# Reading a nanobody interface, one variant at a time

The target is a 4a-hydroxytetrahydrobiopterin dehydratase from an unclassified Verrucomicrobiota bacterium, and the binder is a 122-residue nanobody. All structures and binding outcomes here come from computation, and none is a measurement.

Target sequence: MTTTTSSASAEATEEVPQGWTLGPGGLRRELEFKNFAQALAFVVLAGRRAEAADHHPDVDIRWNKVTLALMTHSKGRVTAADYAMARELNGIALEDAVALAPVILAPEGIPLES

Starting design: QVQLQESGGGLVQAGGSLRLSCAASGTTSGILNMGWYRQAPGKEREFVATILRSGITFYADSVKGRFTISRDNAKNTVYLQMNSLKPEDTAVYYCAVLRLLDRRTQDTYYYWGQGTQVTVSS

Predicted structure:
Amino acid sequence: MTTTTSSASAEATEEVPQGWTLGPGGLRRELEFKNFAQALAFVVLAGRRAEAADHHPDVDIRWNKVTLALMTHSKGRVTAADYAMARELNGIALEDAVALAPVILAPEGIPLES
Amino acid sequence: QVQLQESGGGLVQAGGSLRLSCAASGTTSGILNMGWYRQAPGKEREFVATILRSGITFYADSVKGRFTISRDNAKNTVYLQMNSLKPEDTAVYYCAVLRLLDRRTQDTYYYWGQGTQVTVSS
Repeated sequence: MTTTTSSASAEATEEVPQGWTLGPGGLRRELEFKNFAQALAFVVLAGRRAEAADHHPDVDIRWNKVTLALMTHSKGRVTAADYAMARELNGIALEDAVALAPVILAPEGIPLES
Repeated sequence: QVQLQESGGGLVQAGGSLRLSCAASGTTSGILNMGWYRQAPGKEREFVATILRSGITFYADSVKGRFTISRDNAKNTVYLQMNSLKPEDTAVYYCAVLRLLDRRTQDTYYYWGQGTQVTVSS
């Protein structure tokens, strides 16, 4: 059986991904959107990436603000998986969240103006 | 300005298939968020499917598993493959592009095509 703990245990020395902060509760990022619909659309896109990776952030939505938190709860600490997910979530494009927002919450009454 | 041209509509029997196309032209700056909407007589326009700039797709529950959206980025063209068609799918189908105008304000504008009629007979 091979051991790989040295590569996975470098969490304290990994560069914190842009927009995230490292604290007692793990990696944390706060985001603010134009409105609730865009915040929710972002969370849907984040959920898709988390589900595909089978590694999920804690998510808090307060109106137009989203807080994400990452920690490997089974280990009680931040791991390389948390850093990888944070980088993955940084890849969500604002354009995608904005385009998805009207689809999620306003399926009828789509604006006819440009 | 973006101009959209739909094609591929027509009359088909229930259980049949159609493939819609929508070509975008005019002032474009890369990959577009494109989608399909439909409007049946007496009803409001409703969402059918979208393909995001990233390639991620979303579908209305009523068409999931039967319709597939895809895109040819080189041609700025989006397609809607419609299988297992039902009379309830009868509608005018519209192609749409949603553009992000201002990243700071997150203002957007919709561009719509003229629509293509799909009629599904039983």

Numbering is sequential along each chain, with no antibody scheme applied.

The starting design lies across the target's helical stretch from L94 to V103. There, the binder's R53 and R103 form salt bridges with E95, its S54 hydrogen-bonds to D96, and its L98 covers V98 and A99. In CDR3, D107 pairs with target K34. The framework residues Y37, R45 and W112 meet the target's C-terminal tail around I110.

Each variant is compared with the baseline, the best design up to that point.

## 1. T108P

Predicted binding is essentially unchanged by T108P. Proline touches target V98 as threonine does, so this CDR3 contact does not appear to need a hydroxyl. Binder Q106 gains a backbone hydrogen bond to target Q38, while binder E44 loses one to target G109.

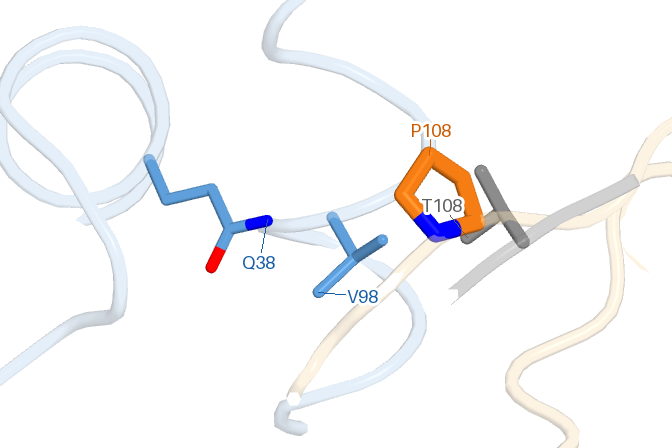
T108P near target Q38 and V98, with the old side chain in gray, the new one in orange and target residues in blue. Each close-up shows one of several predicted models, with close polar atoms joined by dashes; the text follows the consensus of the predictions, so the two can differ.

## 2. L52Y

L52Y brings a large predicted loss. The CDR2 leucine rests against target D96, but with tyrosine the complex cannot be placed reliably. A long, rigid ring may be too much to fit against the helix.

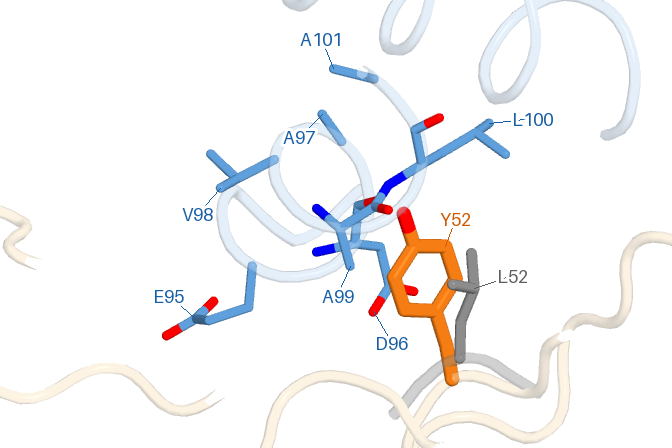
L52Y laid onto the baseline pose, beside target residues E95 to A101.

## 3. N33K and L52R

Together, N33K and L52R are computed to be strongly unfavorable. In the baseline, N33 of CDR1 hydrogen-bonds to the backbone of target E95, and L52 touches target D96. Positive charges might seem suited to these acidic neighbors, yet no dependable pose emerges. The long side chains may lack room, though their effects cannot be separated.

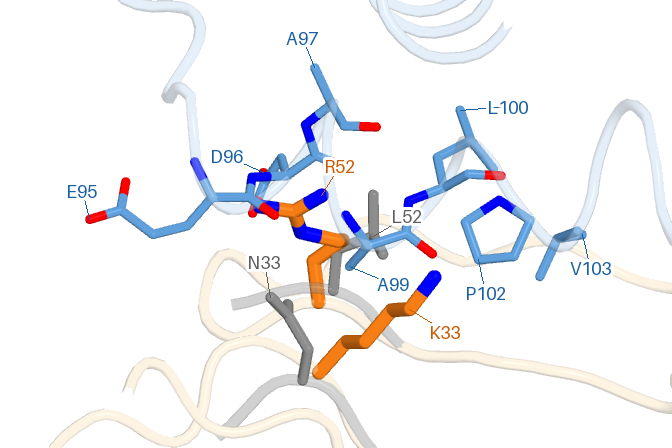
N33K and L52R laid onto the baseline pose, near target E95, D96 and A99.

## 4. S54A and Q106G

The pair S54A and Q106G leaves predicted binding about level. Alanine gives up the hydrogen bond to target D96, and glycine the one to target K34's backbone, along with packing against target L94. New contacts from binder L32 to target V98 and A99 may compensate.

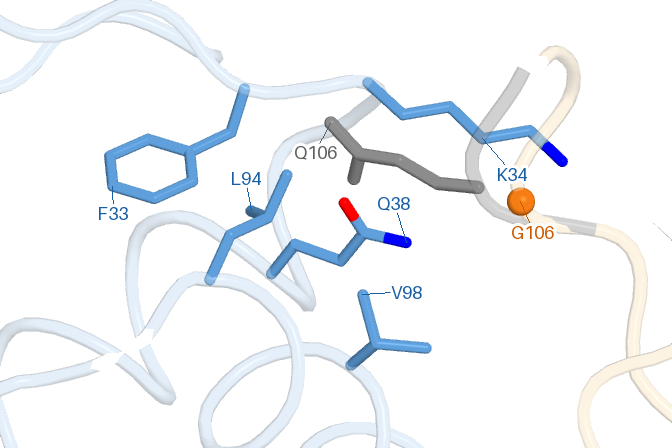
Q106G with target F33, K34, Q38, L94 and V98.

## 5. N33G

N33G is predicted to stabilize the complex. Glycine loses asparagine's contacts with target E95 and A99 and makes no lasting ones itself. However, the neighboring L32 now settles against target E95 and V98, and binder Y110 reaches target P102. Removing the side chain may let CDR1 sit more comfortably, outweighing a lost hydrogen bond. This variant becomes the baseline.

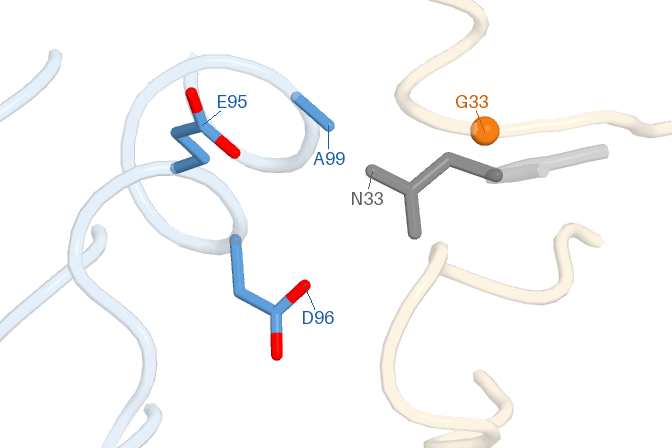
N33G beside target E95, D96 and A99.

## 6. I56L

I56L is computed to be roughly neutral. The CDR2 isoleucine leans on target L45, whereas leucine only grazes target L45, R48 and D96. That contact seems to contribute little.

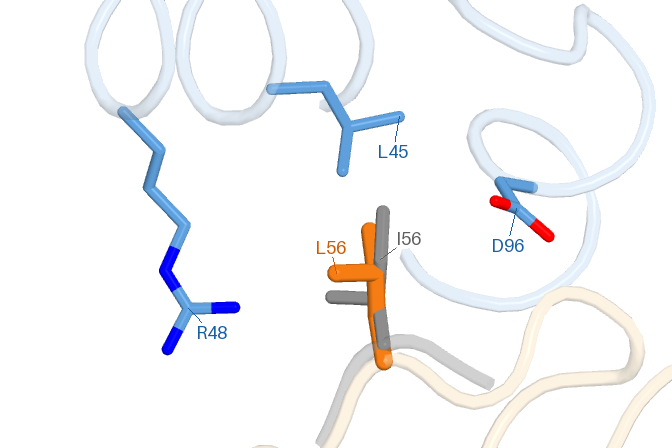
I56L with target L45, R48 and D96.

## 7. T108P

On the G33 baseline, T108P is a predicted loss. Threonine's light touch on target V98 disappears, and binder Q106 loses its contacts with target K34 and Q38. Proline restricts the backbone, and the earlier neutral result suggests that its cost depends on how the surrounding loops sit.

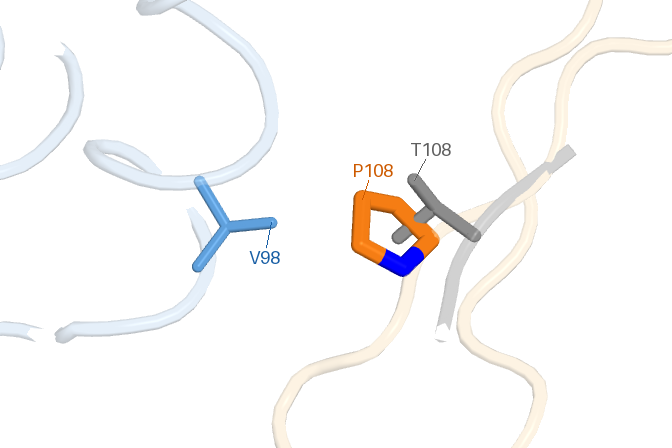
T108P beside target V98.

## 8. L52F and S54G

Predicted binding is sharply reduced by L52F with S54G. In the baseline, leucine fits against target D96 and A99, and serine hydrogen-bonds to that aspartate. The variant has no trustworthy pose. The result echoes tyrosine at 52, although the missing serine could also contribute.

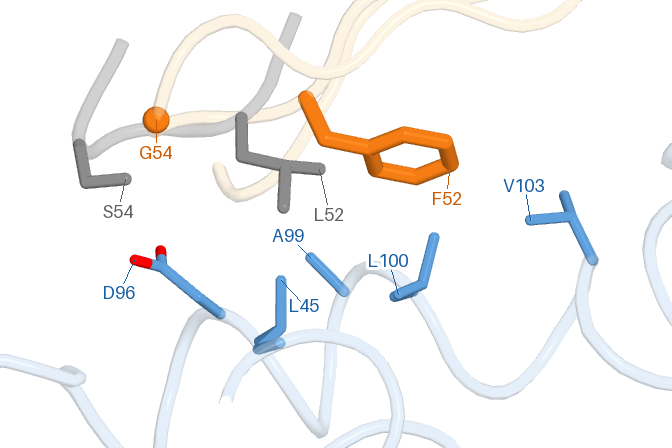
L52F and S54G near target L45, D96, A99, L100 and V103.

## 9. L32M, L100G and Y109D

The combination of L32M, L100G and Y109D is computed to be unfavorable. Methionine keeps leucine's contacts with target E95 and V98. Glycine drops a faint contact with target E95, and aspartate drops tyrosine's contact with target S114. Aspartate also adds negative charge near an acidic tail, where binder E44 now approaches target E108. Repulsion is plausible, but no single replacement can be blamed.

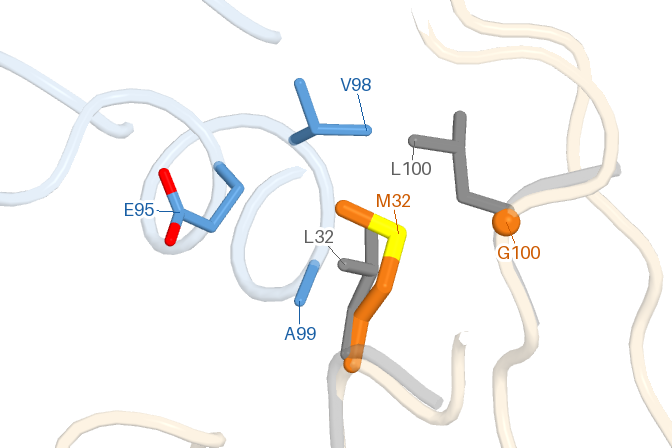
L32M and L100G with target E95, V98 and A99.

## 10. L32Y and Y110L

L32Y and Y110L together are predicted to destabilize the complex. Tyrosine at 32 keeps target E95 but loses V98. Leucine at 110 no longer holds target P102 or I110, which the larger ring spans. Either loss of nonpolar contact could matter, as could binder Q106's separation from target K34 and Q38.

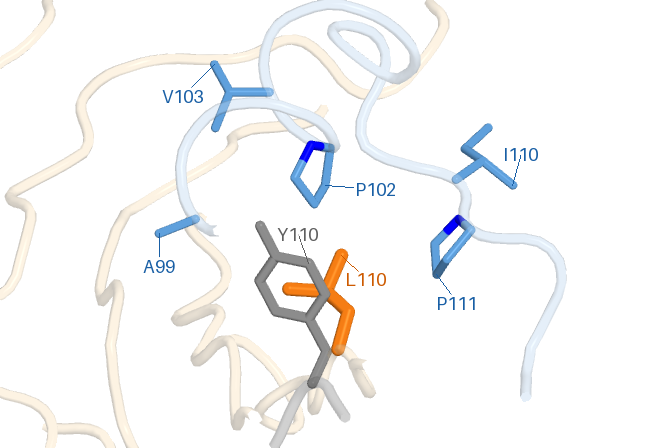
Y110L with target A99, P102, V103, I110 and P111.

## 11. T50P

With T50P, predicted binding is reduced. Proline makes fuller contact with target V103 than threonine does, while binder W112 loses target P111. The cost may lie within the nanobody, since proline removes a backbone hydrogen-bond donor from the strand entering CDR2.

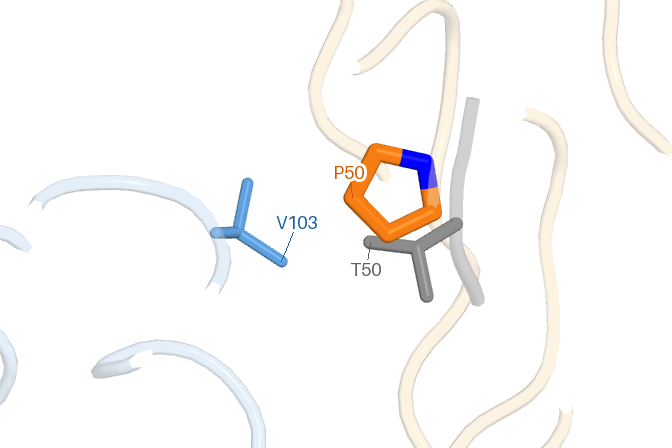
T50P beside target V103.

## 12. Y109S

Y109S makes no appreciable difference to predicted binding. Tyrosine lies against the target's last residue, S114, while serine merely brushes target E113. An aromatic ring appears dispensable here.

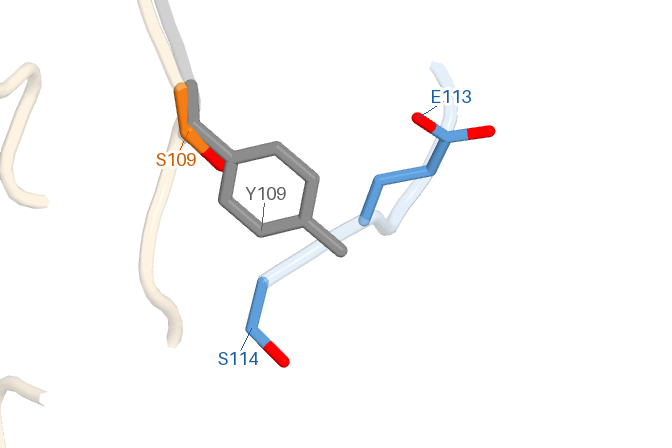
Y109S with target E113 and S114.

## 13. G33P and Q106L

G33P with Q106L is computed to be about even with the baseline. Proline adds contact with target E95 and A99. Leucine trades glutamine's contacts with target K34 and Q38 for the nonpolar target residues F33 and L94.

The pose shifts: binder R53 and S54 gain backbone hydrogen bonds to target D96, and binder I56 meets target R48. Meanwhile, binder L32 leaves the helix and binder T57 loses its hydrogen bond to target R48. These changes seem to cancel.

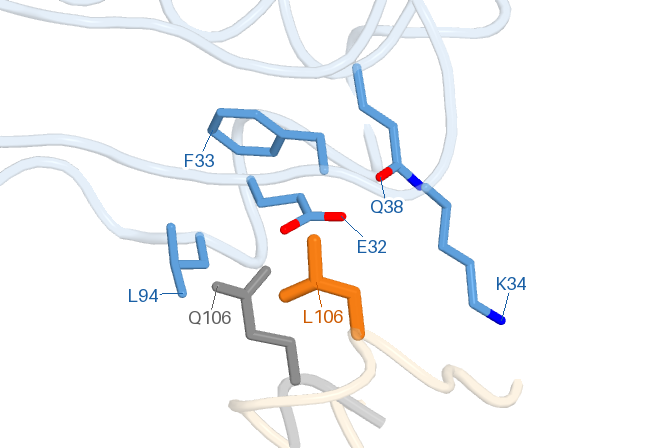
Q106L, with the old binder laid onto the new pose, near target E32, F33, K34, Q38 and L94.

## 14. G33P, Q106L and Y109K

Combining G33P, Q106L and Y109K gives a predicted gain. Proline and leucine make the same contacts as in variant 13, so the difference points to Y109K, at least in their company. Lysine only skims target E113 and S114, so direct packing does not explain it. Its positive charge may suit the acidic tail, consistent with the neutral serine result and the predicted loss in the aspartate-containing variant. All three replacements enter the baseline.

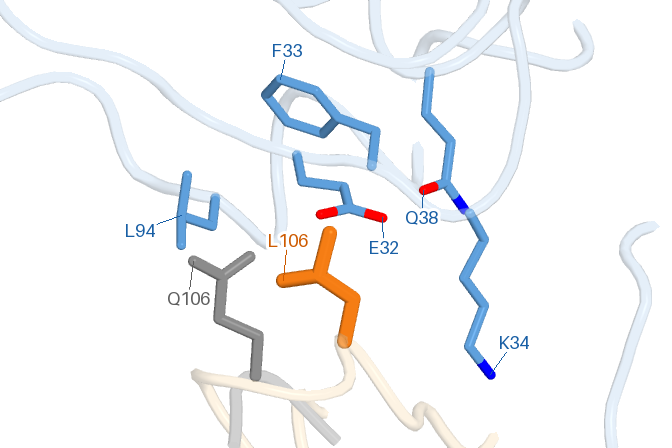
Q106L, with the old binder laid onto the new pose, beside target E32, F33, K34, Q38 and L94.

## 15. L52I

L52I is computed to be unfavorable. Isoleucine keeps target D96 and adds target L100, but binder S54 loses a hydrogen bond to that aspartate. Branching closer to the backbone may nudge CDR2 out of position, suggesting that shape matters here as well as size.

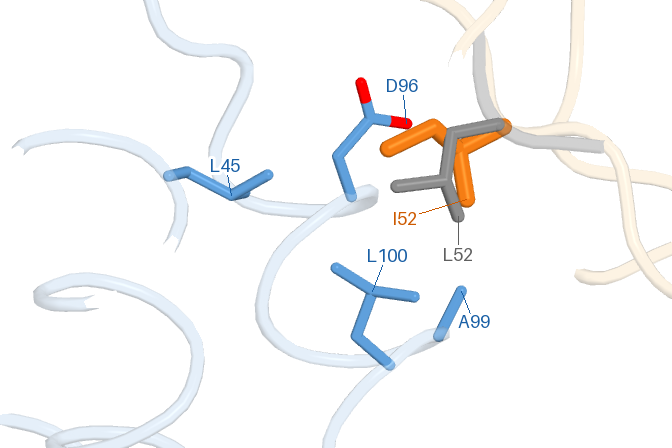
L52I with target L45, D96, A99 and L100.

## 16. L52N and L106F

A large predicted loss follows from L52N with L106F. The baseline leucines touch target D96 and the target's F33/L94 patch, respectively, and the variant yields no reliable pose. Asparagine is near leucine in size but polar, while phenylalanine is bulkier. Position 52's history makes it a suspect, but L106F is not tested alone.

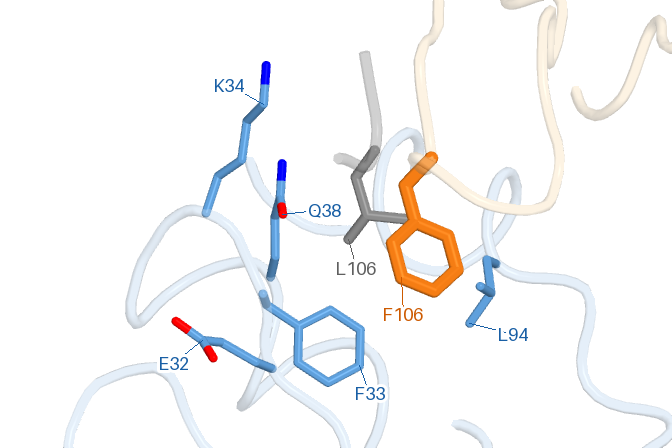
L106F laid onto the baseline pose, near target E32, F33, K34, Q38 and L94.

## 17. P33L, L52K and I56V

P33L, L52K and I56V are jointly predicted to destabilize the complex severely. The original residues touch target E95 and A99, D96, and R48, respectively. With no credible pose, the new contacts cannot be read. As in variant 3, larger side chains at both 33 and 52 may crowd the helix.

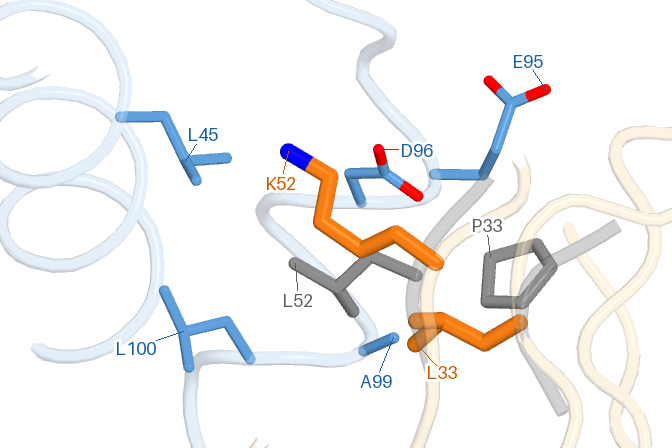
P33L and L52K laid onto the baseline pose, near target L45, E95, D96, A99 and L100.

## 18. I56L

On this baseline, I56L leaves predicted binding much as it is. Both side chains rest against target R48. Binder S54 loses a hydrogen bond to target D96, as with L52I, so that loss alone probably does not explain the L52I result.

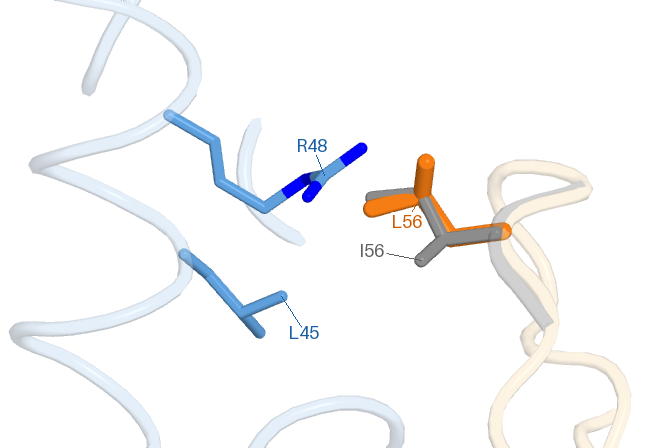
I56L with target L45 and R48.

## 19. M34S and R103S

Predicted binding is improved by M34S with R103S. Neither residue at binder position 34 has a steady target contact. Arginine 103, salt-bridged in the starting design, now only grazes target L94 and E95, and serine retains just a light touch on L94. The contacts do not explain the gain, and neither replacement can be credited alone. Both are kept.

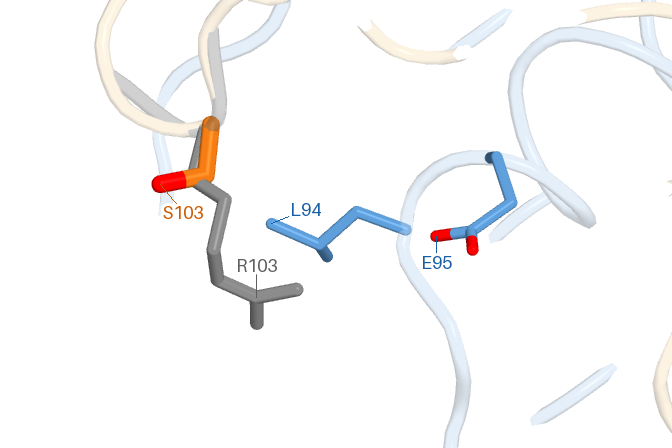
R103S with target L94 and E95.

## The resulting design

Variant 19 is the best overall, carrying N33P, M34S, R103S, Q106L and Y109K relative to the start. Its predicted binding is greatly improved, and its interface is modelled with confidence.

Final design: QVQLQESGGGLVQAGGSLRLSCAASGTTSGILPSGWYRQAPGKEREFVATILRSGITFYADSVKGRFTISRDNAKNTVYLQMNSLKPEDTAVYYCAVLRLLDSRTLDTKYYWGQGTQVTVSS

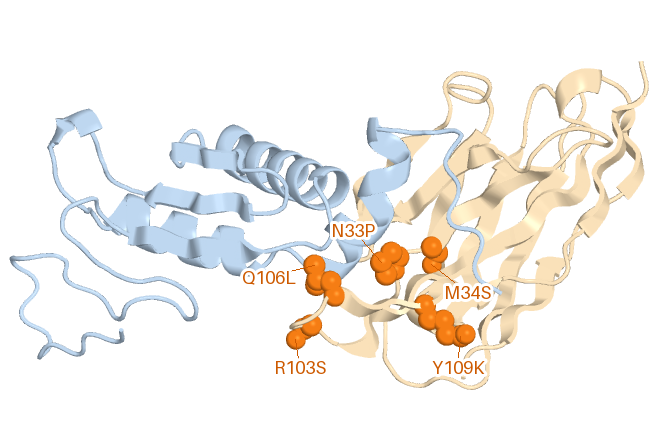
The final complex, with the target in pale blue, the binder in pale orange and side chains that differ from the start as orange spheres.

## What this target wants from a binder

The predictions favor a close fit along the target's L94 to V103 helix. Binder position 52 prefers leucine against target D96: every variant changing it is a predicted loss, although only tyrosine and isoleucine are tested alone. Position 33 does well with compact glycine or proline. Nearby, binder R53 pairs with target E95, binder S54 hydrogen-bonds to target D96, and binder L98 covers target V98 and A99.

Around this center, the favored design sets leucine 106 against target F33 and L94, and aspartate 107 against target K34. Its aromatic F47 and F58 cover target V103, while Y37, Y110 and W112 hold the tail. Of these aromatics, only Y110 is ever replaced, so their roles rest mainly on modelled contacts. Lysine is favored at 109, near the acidic tail, and position 56 accepts isoleucine or leucine.

The predictions argue against changing L52, against proline at 50 and, depending on context, against proline at 108. More tentatively, they disfavor long side chains at 33, a smaller residue at 110 and added negative charge near the target's tail.